Design review of a minibinder against methylmalonyl-CoA mutase

The target was a methylmalonyl-CoA mutase sequence from Streptomycetaceae, possibly a single domain of the enzyme.

Target sequence: MSLTVVTCNAQYRGLLACGATSLSVVFDLPTRMGRDSDAPMASGHVGRTGVAVDSVDDMRVLFSGIPLDRISTSMAAGASAAVLVLLYQLVAEEQGVAADRLRGQAARRSRIFPPGPSARLDAELRAYCRSEIPEWFTGPQPAAAPARHGHGSTDPAVEARQAERIAKLRAWRCQERVAEALLRMRRAAAGSDNVVYPMKDALSAGATVGEVCDVLRDTWGTHPPAAADHAGGADPAGATAWRPPDPRSRRGQPFR

Starting binder, 63 residues: SLEELLDKVDYEYFGLTEKQYEQFKKENYESIKKVFDQGEGNEDMQKELIVFDILAFVEELNQ

Folding the sequences together gives this model.
Amino acid sequence: MSLTVVTCNAQYRGLLACGATSLSVVFDLPTRMGRDSDAPMASGHVGRTGVAVDSVDDMRVLFSGIPLDRISTSMAAGASAAVLVLLYQLVAEEQGVAADRLRGQAARRSRIFPPGPSARLDAELRAYCRSEIPEWFTGPQPAAAPARHGHGSTDPAVEARQAERIAKLRAWRCQERVAEALLRMRRAAAGSDNVVYPMKDALSAGATVGEVCDVLRDTWGTHPPAAADHAGGADPAGATAWRPPDPRSRRGQPFR
Amino acid sequence: SLEELLDKVDYEYFGLTEKQYEQFKKENYESIKKVFDQGEGNEDMQKELIVFDILAFVEELNQ
């Protein structure tokens, strides 16, 4: 069975009907990395190891018929943890659920793989949650690893369908609202204001996961932290996934 | 070149041993070559495409 918001919703409703009081959601790799399902790097990965979520429309389907004030939800979060929490909050608001009744947890992951949000975003998300969804980080960690839904090879039909959903979203949303909200988000990211508040507005207006994450990548990836730049030295990529040139490497120097 | 780019990967960052990284390269060579050629002229894109394939491989190891 292919992993989609529709098929995962059916599985979650089945678990709740059997007495579950908590859910663990596993998002696919593009979603956890904050990339839209139609982005080039997402090709071949959409719905492969988890469910794809690109917008509030997808999160709405994923939790359709599930009262969010009666469960605790653990999300396997990566770089997009703030986005996913905000999408969940938006769906809860559509259900009329009071903010202080939302309980959840972003599942802890090793900072090595996949990387979590930046230290700034993590701190701003936690401050946001203390103010706006105060019970969010008080939920129990699941005893078991997040549930996996559908595995193995990529289904091209799932990928194509998800791309079609994004295209429909972009065609029907108010582009001016989205652009204005993304601009406010960029201004907060470039300054010291909490970025999570304008990020919620952007997602509510119909911005995609990739679009809000792109604002952060463009702003924080193009404004290197002064201390990190001085500490990083000669590595032009600055990424921990890519080794700097080493004079002793096989490419650059023969060994003795 | 593709081989030079793959030699720059810090596989320990991903939690892989050298043997596991060699296995990734061996098993995924044709896929990696496709994405490398697709991203010709844009090394940052090539790097990101390769990172996604590595991450998918690591997830399959952890199943």

The site had two parts. One combined the target's helical residues L29, P30, M33 and M41 with nearby R32, R35, H45 and R48, and faced the binder's third helix. The other was a target loop around A241, W242 and R243, met mainly by the binder's first helix and the loop after it.

All structures and binding effects described here were predicted by computation, and none is an experimental result. Each variant was compared with the parent sequence, meaning the best design up to that point.

1. K47W+E48Y ranked lower than the parent sequence. Binder K47 had lain against target W242, while binder E48 formed a salt bridge with target R35 and touched M41. The variant could not be placed on the target with confidence. Tyrosine cannot replace the charge pairing and tryptophan needs more room than lysine, so either change could have been responsible.

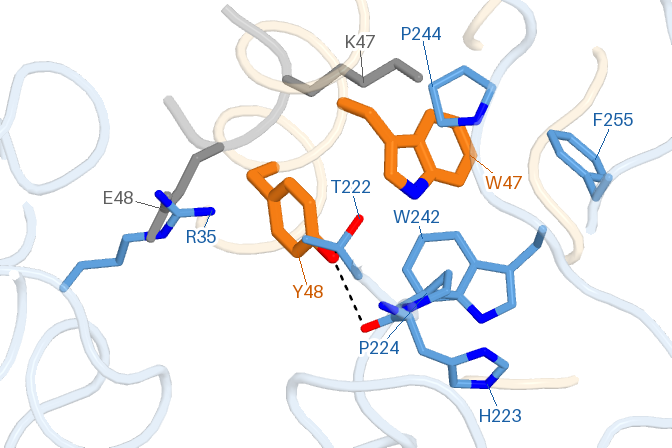
Binder changes E48Y and K47W near target R35, P224 and W242, with old side chains in gray, new ones in orange and target residues in blue. In every panel, a dashed line is a polar contact in that particular model; the text follows the consensus of the predictions, so the two can differ.

2. Y13R+F52V was predicted to be deleterious. Binder Y13 had rested on target T240 and A241, and binder F52 had reached target L29, P30, M33, R35, M41 and H45. No reliable binding arrangement emerged. Valine is too small to span that largely nonpolar patch, which made F52V a plausible cause, although the other aromatic ring was removed at the same time.

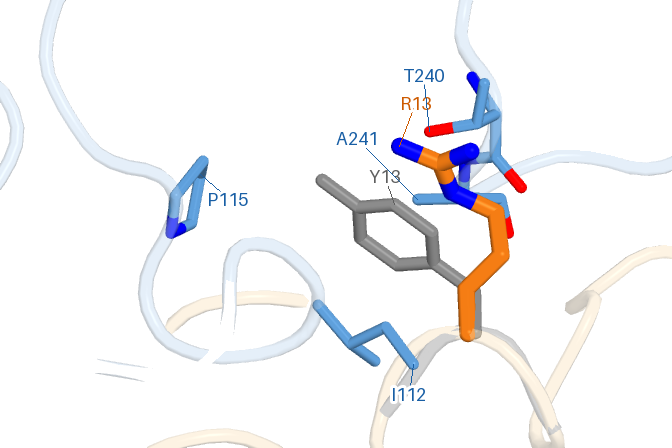
Y13R, with the variant laid onto the earlier design's pose, near target T240 and A241.

3. V9I alone ranked lower. Binder V9, in the loop after the first helix, had packed against target W242 and hydrogen-bonded to R243 through its backbone. With isoleucine, the complex became uncertain. The change added just one carbon and kept the hydrophobic character, suggesting a close fit beside the tryptophan.

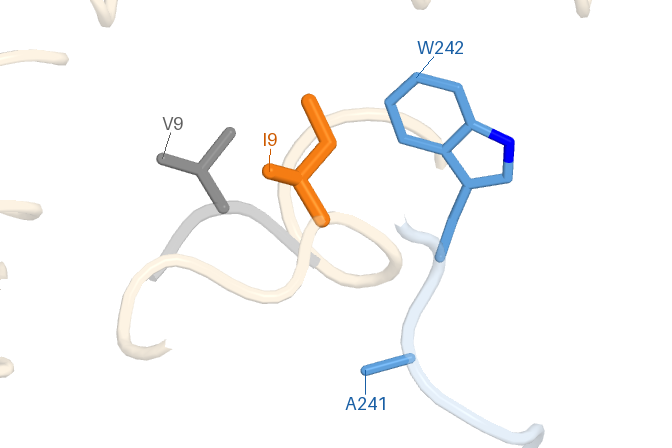
V9I beside target A241 and W242.

4. The prediction for D10E+A56I was deleterious. Binder D10 had made a backbone-to-backbone hydrogen bond with target A241 and touched A241 and R243. Binder A56, in the third helix, had only grazed target L29, H45 and R48. The variant had no dependable placement. A longer acid might have disturbed the loop, or isoleucine might have crowded the helix face, but the pair did not separate these possibilities.

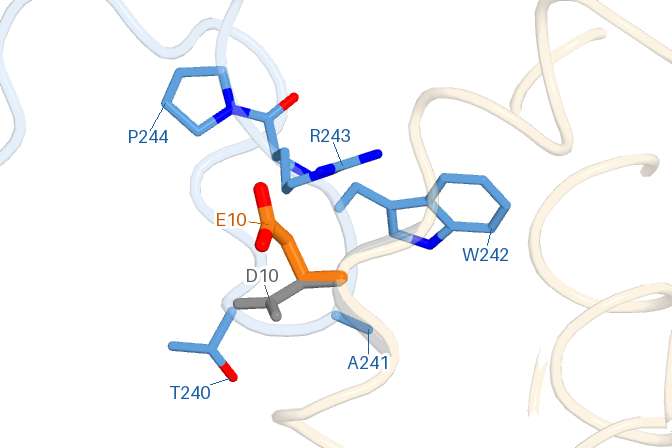
D10E, with the variant laid onto the earlier design's pose, near target A241, W242 and R243.

5. K8A+E40K ranked far higher and became the parent sequence. At the end of the binder's first helix, A8 kept both of lysine's interactions, the packing against target W242 and the backbone hydrogen bond with R243, so neither required the long charged side chain. Binder position 40, in a loop, had no persistent target contact as glutamate or lysine. Elsewhere, binder Y13 gained a hydrogen bond to target H223, and binder M45 came to rest on target P40. The benefit may therefore have been indirect. Alanine favors helices, and removing a lysine near target R243 could ease repulsion, but neither change was tested alone.

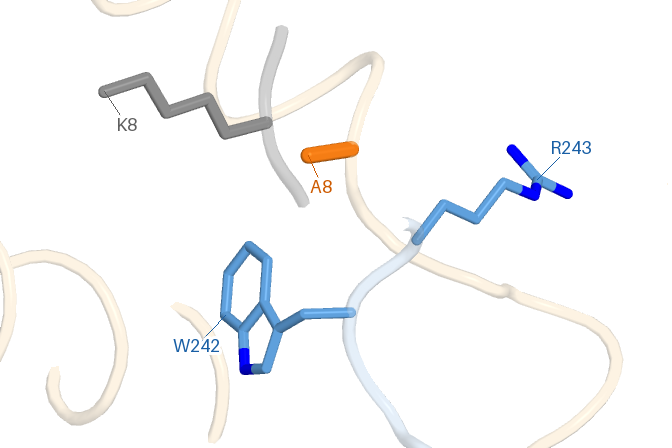
K8A next to target W242 and R243.

6. L49Y was predicted to be strongly deleterious. In the parent sequence, binder L49 in the third helix packed against target P40 and M41. With tyrosine there, the binder's position became unreliable. Leucine suited these two nonpolar side chains, and the larger, rigid ring with its hydroxyl probably fitted them poorly.

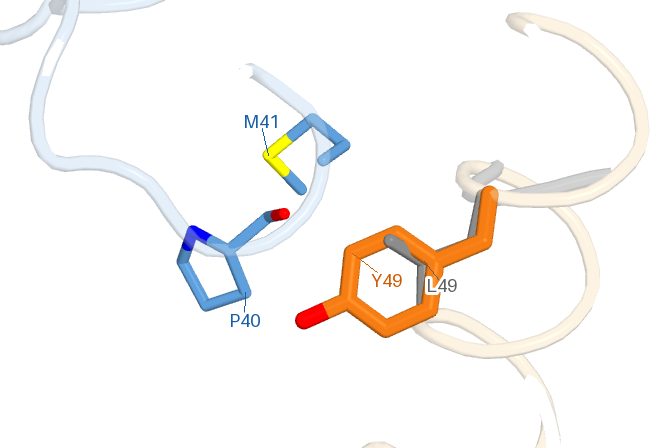
L49Y, with the variant laid onto the earlier design's pose, beside target P40 and M41.

7. E4Y+L49Y also ranked far lower. Binder E4 had paired with target R251 in the starting design but had no lasting contact in this parent sequence. Binder L49 was again taken from its place against target P40 and M41, and again no convincing complex formed. L49Y was enough to account for the result, so the variant showed only that E4Y did not rescue it.

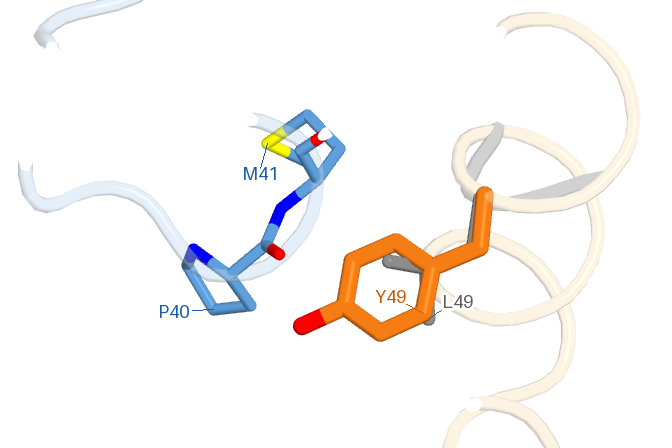
L49Y from the E4Y+L49Y variant, laid onto the earlier design's pose, with target P40 and M41.

8. With E48R+L49Q, the design ranked much lower. Binder E48 had paired with target R35 and touched M41, while binder L49 covered target P40 and M41. The variant's placement was uncertain. Arginine would bring a positive charge toward R35, and glutamine would put a polar amide on a nonpolar surface. Both were plausible liabilities, and their shares could not be separated.

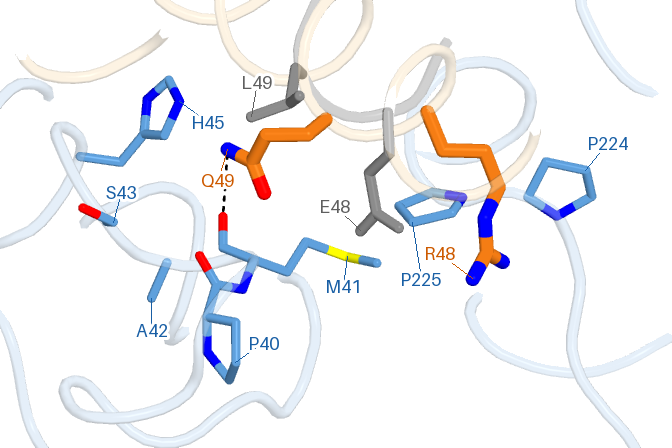
L49Q and E48R near target P40, M41 and H45.

9. E3D was predicted to be beneficial and was carried forward. Binder position 3, near the start of the first helix, made no sustained target contact before or after, so the contacts did not explain the gain. Aspartate is often favorable in the first turn of a helix, and an effect within the binder was one possibility.

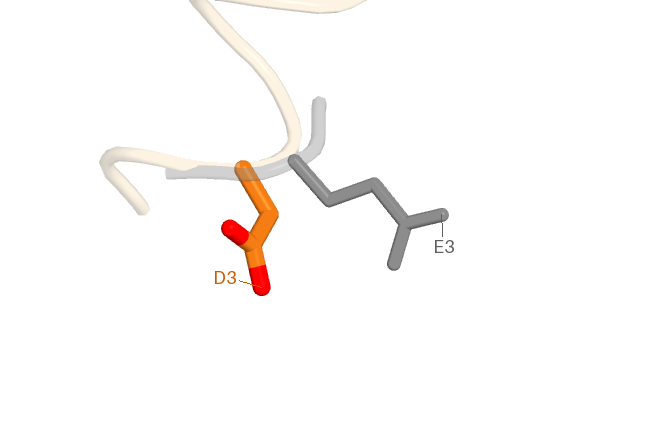
E3D, with no target residue close enough to be drawn.

10. M45Y+A56G ranked far lower. In the third helix, binder position 45 moved from target P40 as methionine to target M41 as tyrosine. Binder G56 still brushed target L29 and H45 but lost alanine's slight contact with R48. Binder E60 gained packing against target R48, while binder Y13 lost its hydrogen bond to target H223 and binder L49 left target P40. Glycine may have loosened the helix, or the tyrosine may have left P40 too exposed.

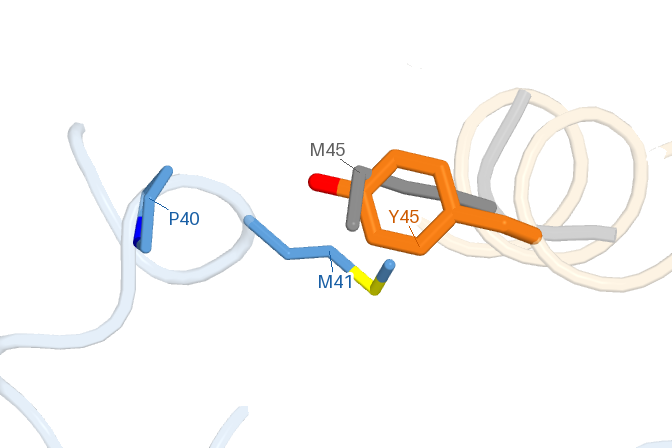
M45Y near target P40 and M41.

11. A strongly deleterious effect was predicted for Y13I+K47R. In the parent sequence, binder Y13 lay along target H223 through A226 and A239 through A241. It hydrogen-bonded to H223 and the backbone of P224, and its own backbone bonded to that of A227. Isoleucine, lacking both ring and hydroxyl, barely reached target A227 and T240. Binder R47 kept lysine's contact with target W242, while binder L55 lost target M33. The contacts pointed to Y13I as the likelier cause, though it was not isolated.

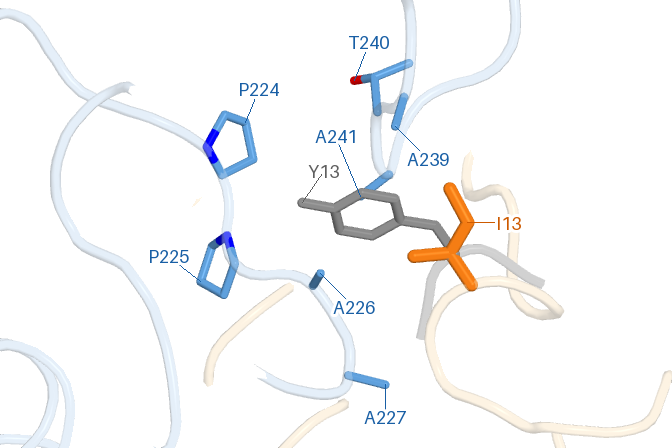
Y13I among target P224, P225, A226, A227, T240 and A241.

12. G39L+M45Y ranked higher and became the new parent sequence. Binder G39, in the second helix, had made no steady target contact, whereas leucine packed against target P40. Binder V35 joined it there, and binder L49 left P40. Binder Y45 again exchanged target P40 for M41, so nonpolar groups now met both residues from two binder helices. Comparison with variant 10 showed that the effect of a variant carrying M45Y depended on the accompanying change. Leucine may have filled in where methionine had been, A56G may have caused the earlier loss, or both.

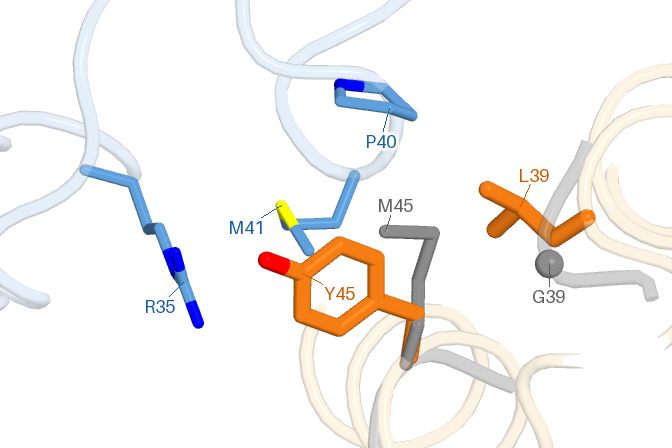
M45Y and G39L around target R35, P40 and M41.

13. Y13H+K47A ranked far below the parent sequence. Of binder Y13's broad packing and hydrogen bonds to target H223, P224 and A227, histidine retained only a contact with target A241. Binder A47 no longer reached target W242, and binder L5 lost that tryptophan too. Histidine is aromatic but shorter than tyrosine and apparently could not bridge the two target loop segments. The loss of cover on W242 may have added to the cost.

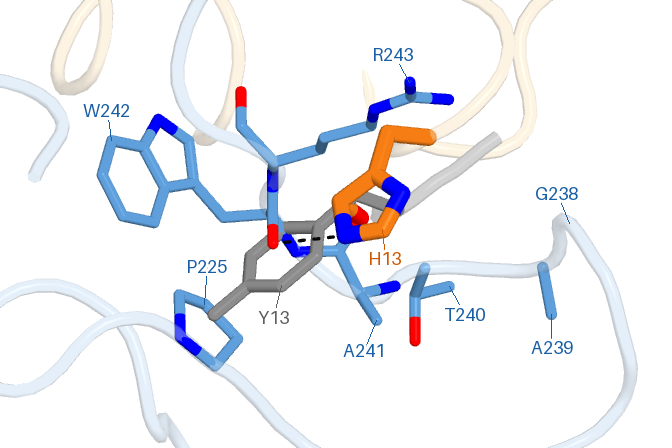
Y13H near target P225, A239, T240 and A241.

14. D7I+V9Y was predicted to be highly deleterious. Binder D7, in the first helix, had only skimmed target R243, and binder V9 had packed against target W242. The variant yielded no trustworthy complex. Since even isoleucine had been unfavorable at position 9, tyrosine was probably too large, although losing an acid near the arginine may also have mattered.

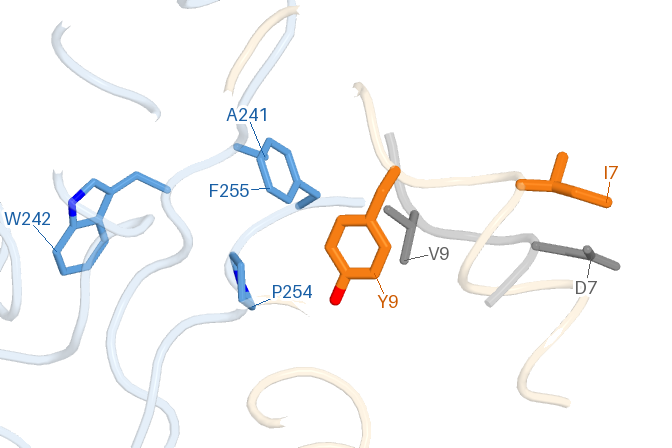
V9Y and D7I near target A241, W242 and F255.

15. A8M+L55Y ranked much lower. Binder A8 had supplied the backbone hydrogen bond to target R243, and binder L55 had sat among target L29, M33 and P225. No well-defined binding position remained. Because position 8 had held a long lysine in the starting design, the more likely difficulty was a bulky, partly polar tyrosine among three nonpolar residues. That remained an inference from a paired change.

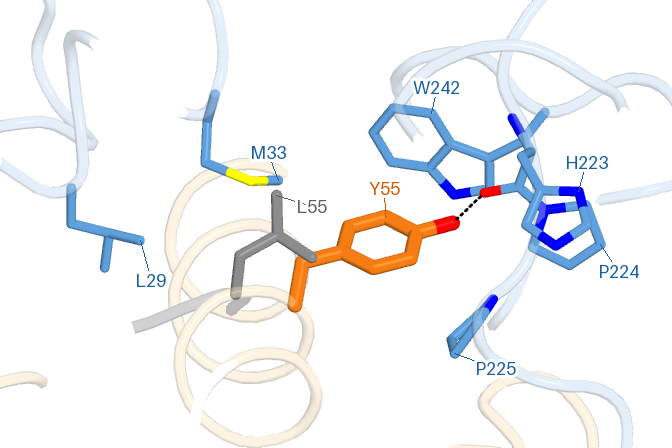
L55Y among target L29, M33, P224 and P225.

16. For V9E+I50V, the predicted effect was strongly deleterious. Binder V9 and I50, the latter in the third helix, had both packed against target W242, and neither replacement held a target contact. The binder shifted. Its V51 gained target P225, but its L5 lost W242, and the backbone bonds from binder A8 and D10 to target R243 and A241 disappeared. Adding a charge and shortening a hydrophobic side chain probably undid the seat for the tryptophan. Isoleucine, tyrosine and glutamate together suggested that position 9 was sensitive to both shape and polarity.

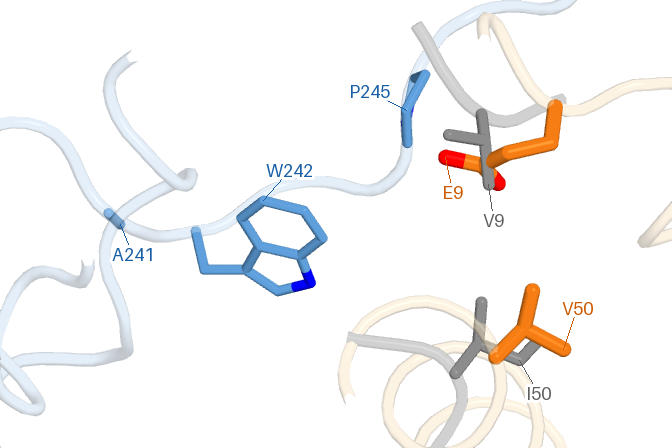
V9E and I50V near target A241, W242 and P245.

17. D3V+K47W ranked far lower. Binder D3 had no regular target contact, while binder K47 lay against target W242. As in variant 1, which shared K47W, the complex could not be modelled confidently. The repetition suggested crowding by the added tryptophan, but variant 9 had shown that position 3 could matter without touching the target.

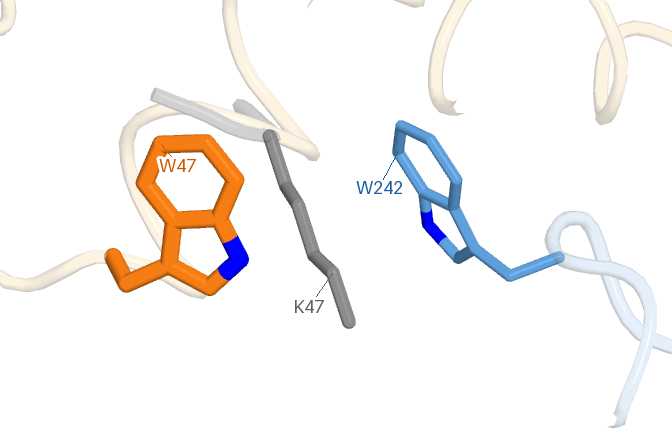
K47W, with the variant laid onto the earlier design's pose, beside target W242.

18. D53N+A56V was predicted to be markedly deleterious. In the third helix, binder N53 kept aspartate's hydrogen bond to target H45. Binder V56 packed against target H45 and R48, where alanine had only lightly touched L29 and H45. The arrangement shifted, however, and binder A8, V9 and D10 exchanged target R243, W242 and A241 for R256, F255 and P254. Closer local packing thus came with the loss of the original loop pairing. Valine's branching or the missing negative charge could have been responsible.

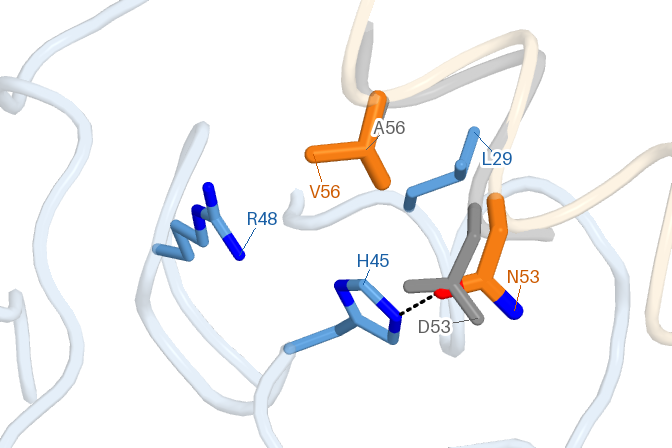
A56V and D53N facing target L29, H45 and R48.

The best design overall was variant 12, carrying E3D+K8A+G39L+E40K+M45Y. It ranked far higher than the starting design, and its interface was predicted with confidence.

Final sequence: SLDELLDAVDYEYFGLTEKQYEQFKKENYESIKKVFDQLKGNEDYQKELIVFDILAFVEELNQ

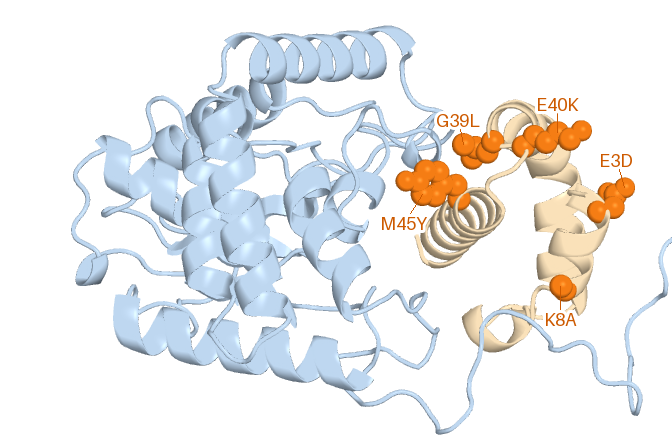
The final complex, with the target in pale blue, the binder in pale orange and side chains that differ from the start as orange spheres.

On the target's loops, the predictions favored a close nonpolar seat for W242, formed by binder L5, V9, I50 and the aliphatic stem of K47, with binder A8 and D10 pairing their backbones with target R243 and A241. They also favored tyrosine at binder position 13, whose ring and hydroxyl could span the target segments around P224 and T240.

On the helical part of the site, they favored binder F52 and L55 against target L29 and M33, with binder V35, L39, Y45 and L49 covering target P40 and M41. Acids lined the edge, pairing binder E48, E59 and E60 with target R35, R32 and R48, while binder D53 bonded to target H45. Of these acids, E59 and E60 were never varied.

The clearest changes to avoid were V9I and L49Y, each predicted to be deleterious alone. Evidence from paired changes also argued against replacing binder Y13, F52 or E48, putting large aromatics at binder positions 47 or 55, or moving away from alanine at 56. The higher-ranking variants left these central residues intact and changed the margins of the interface or positions outside it.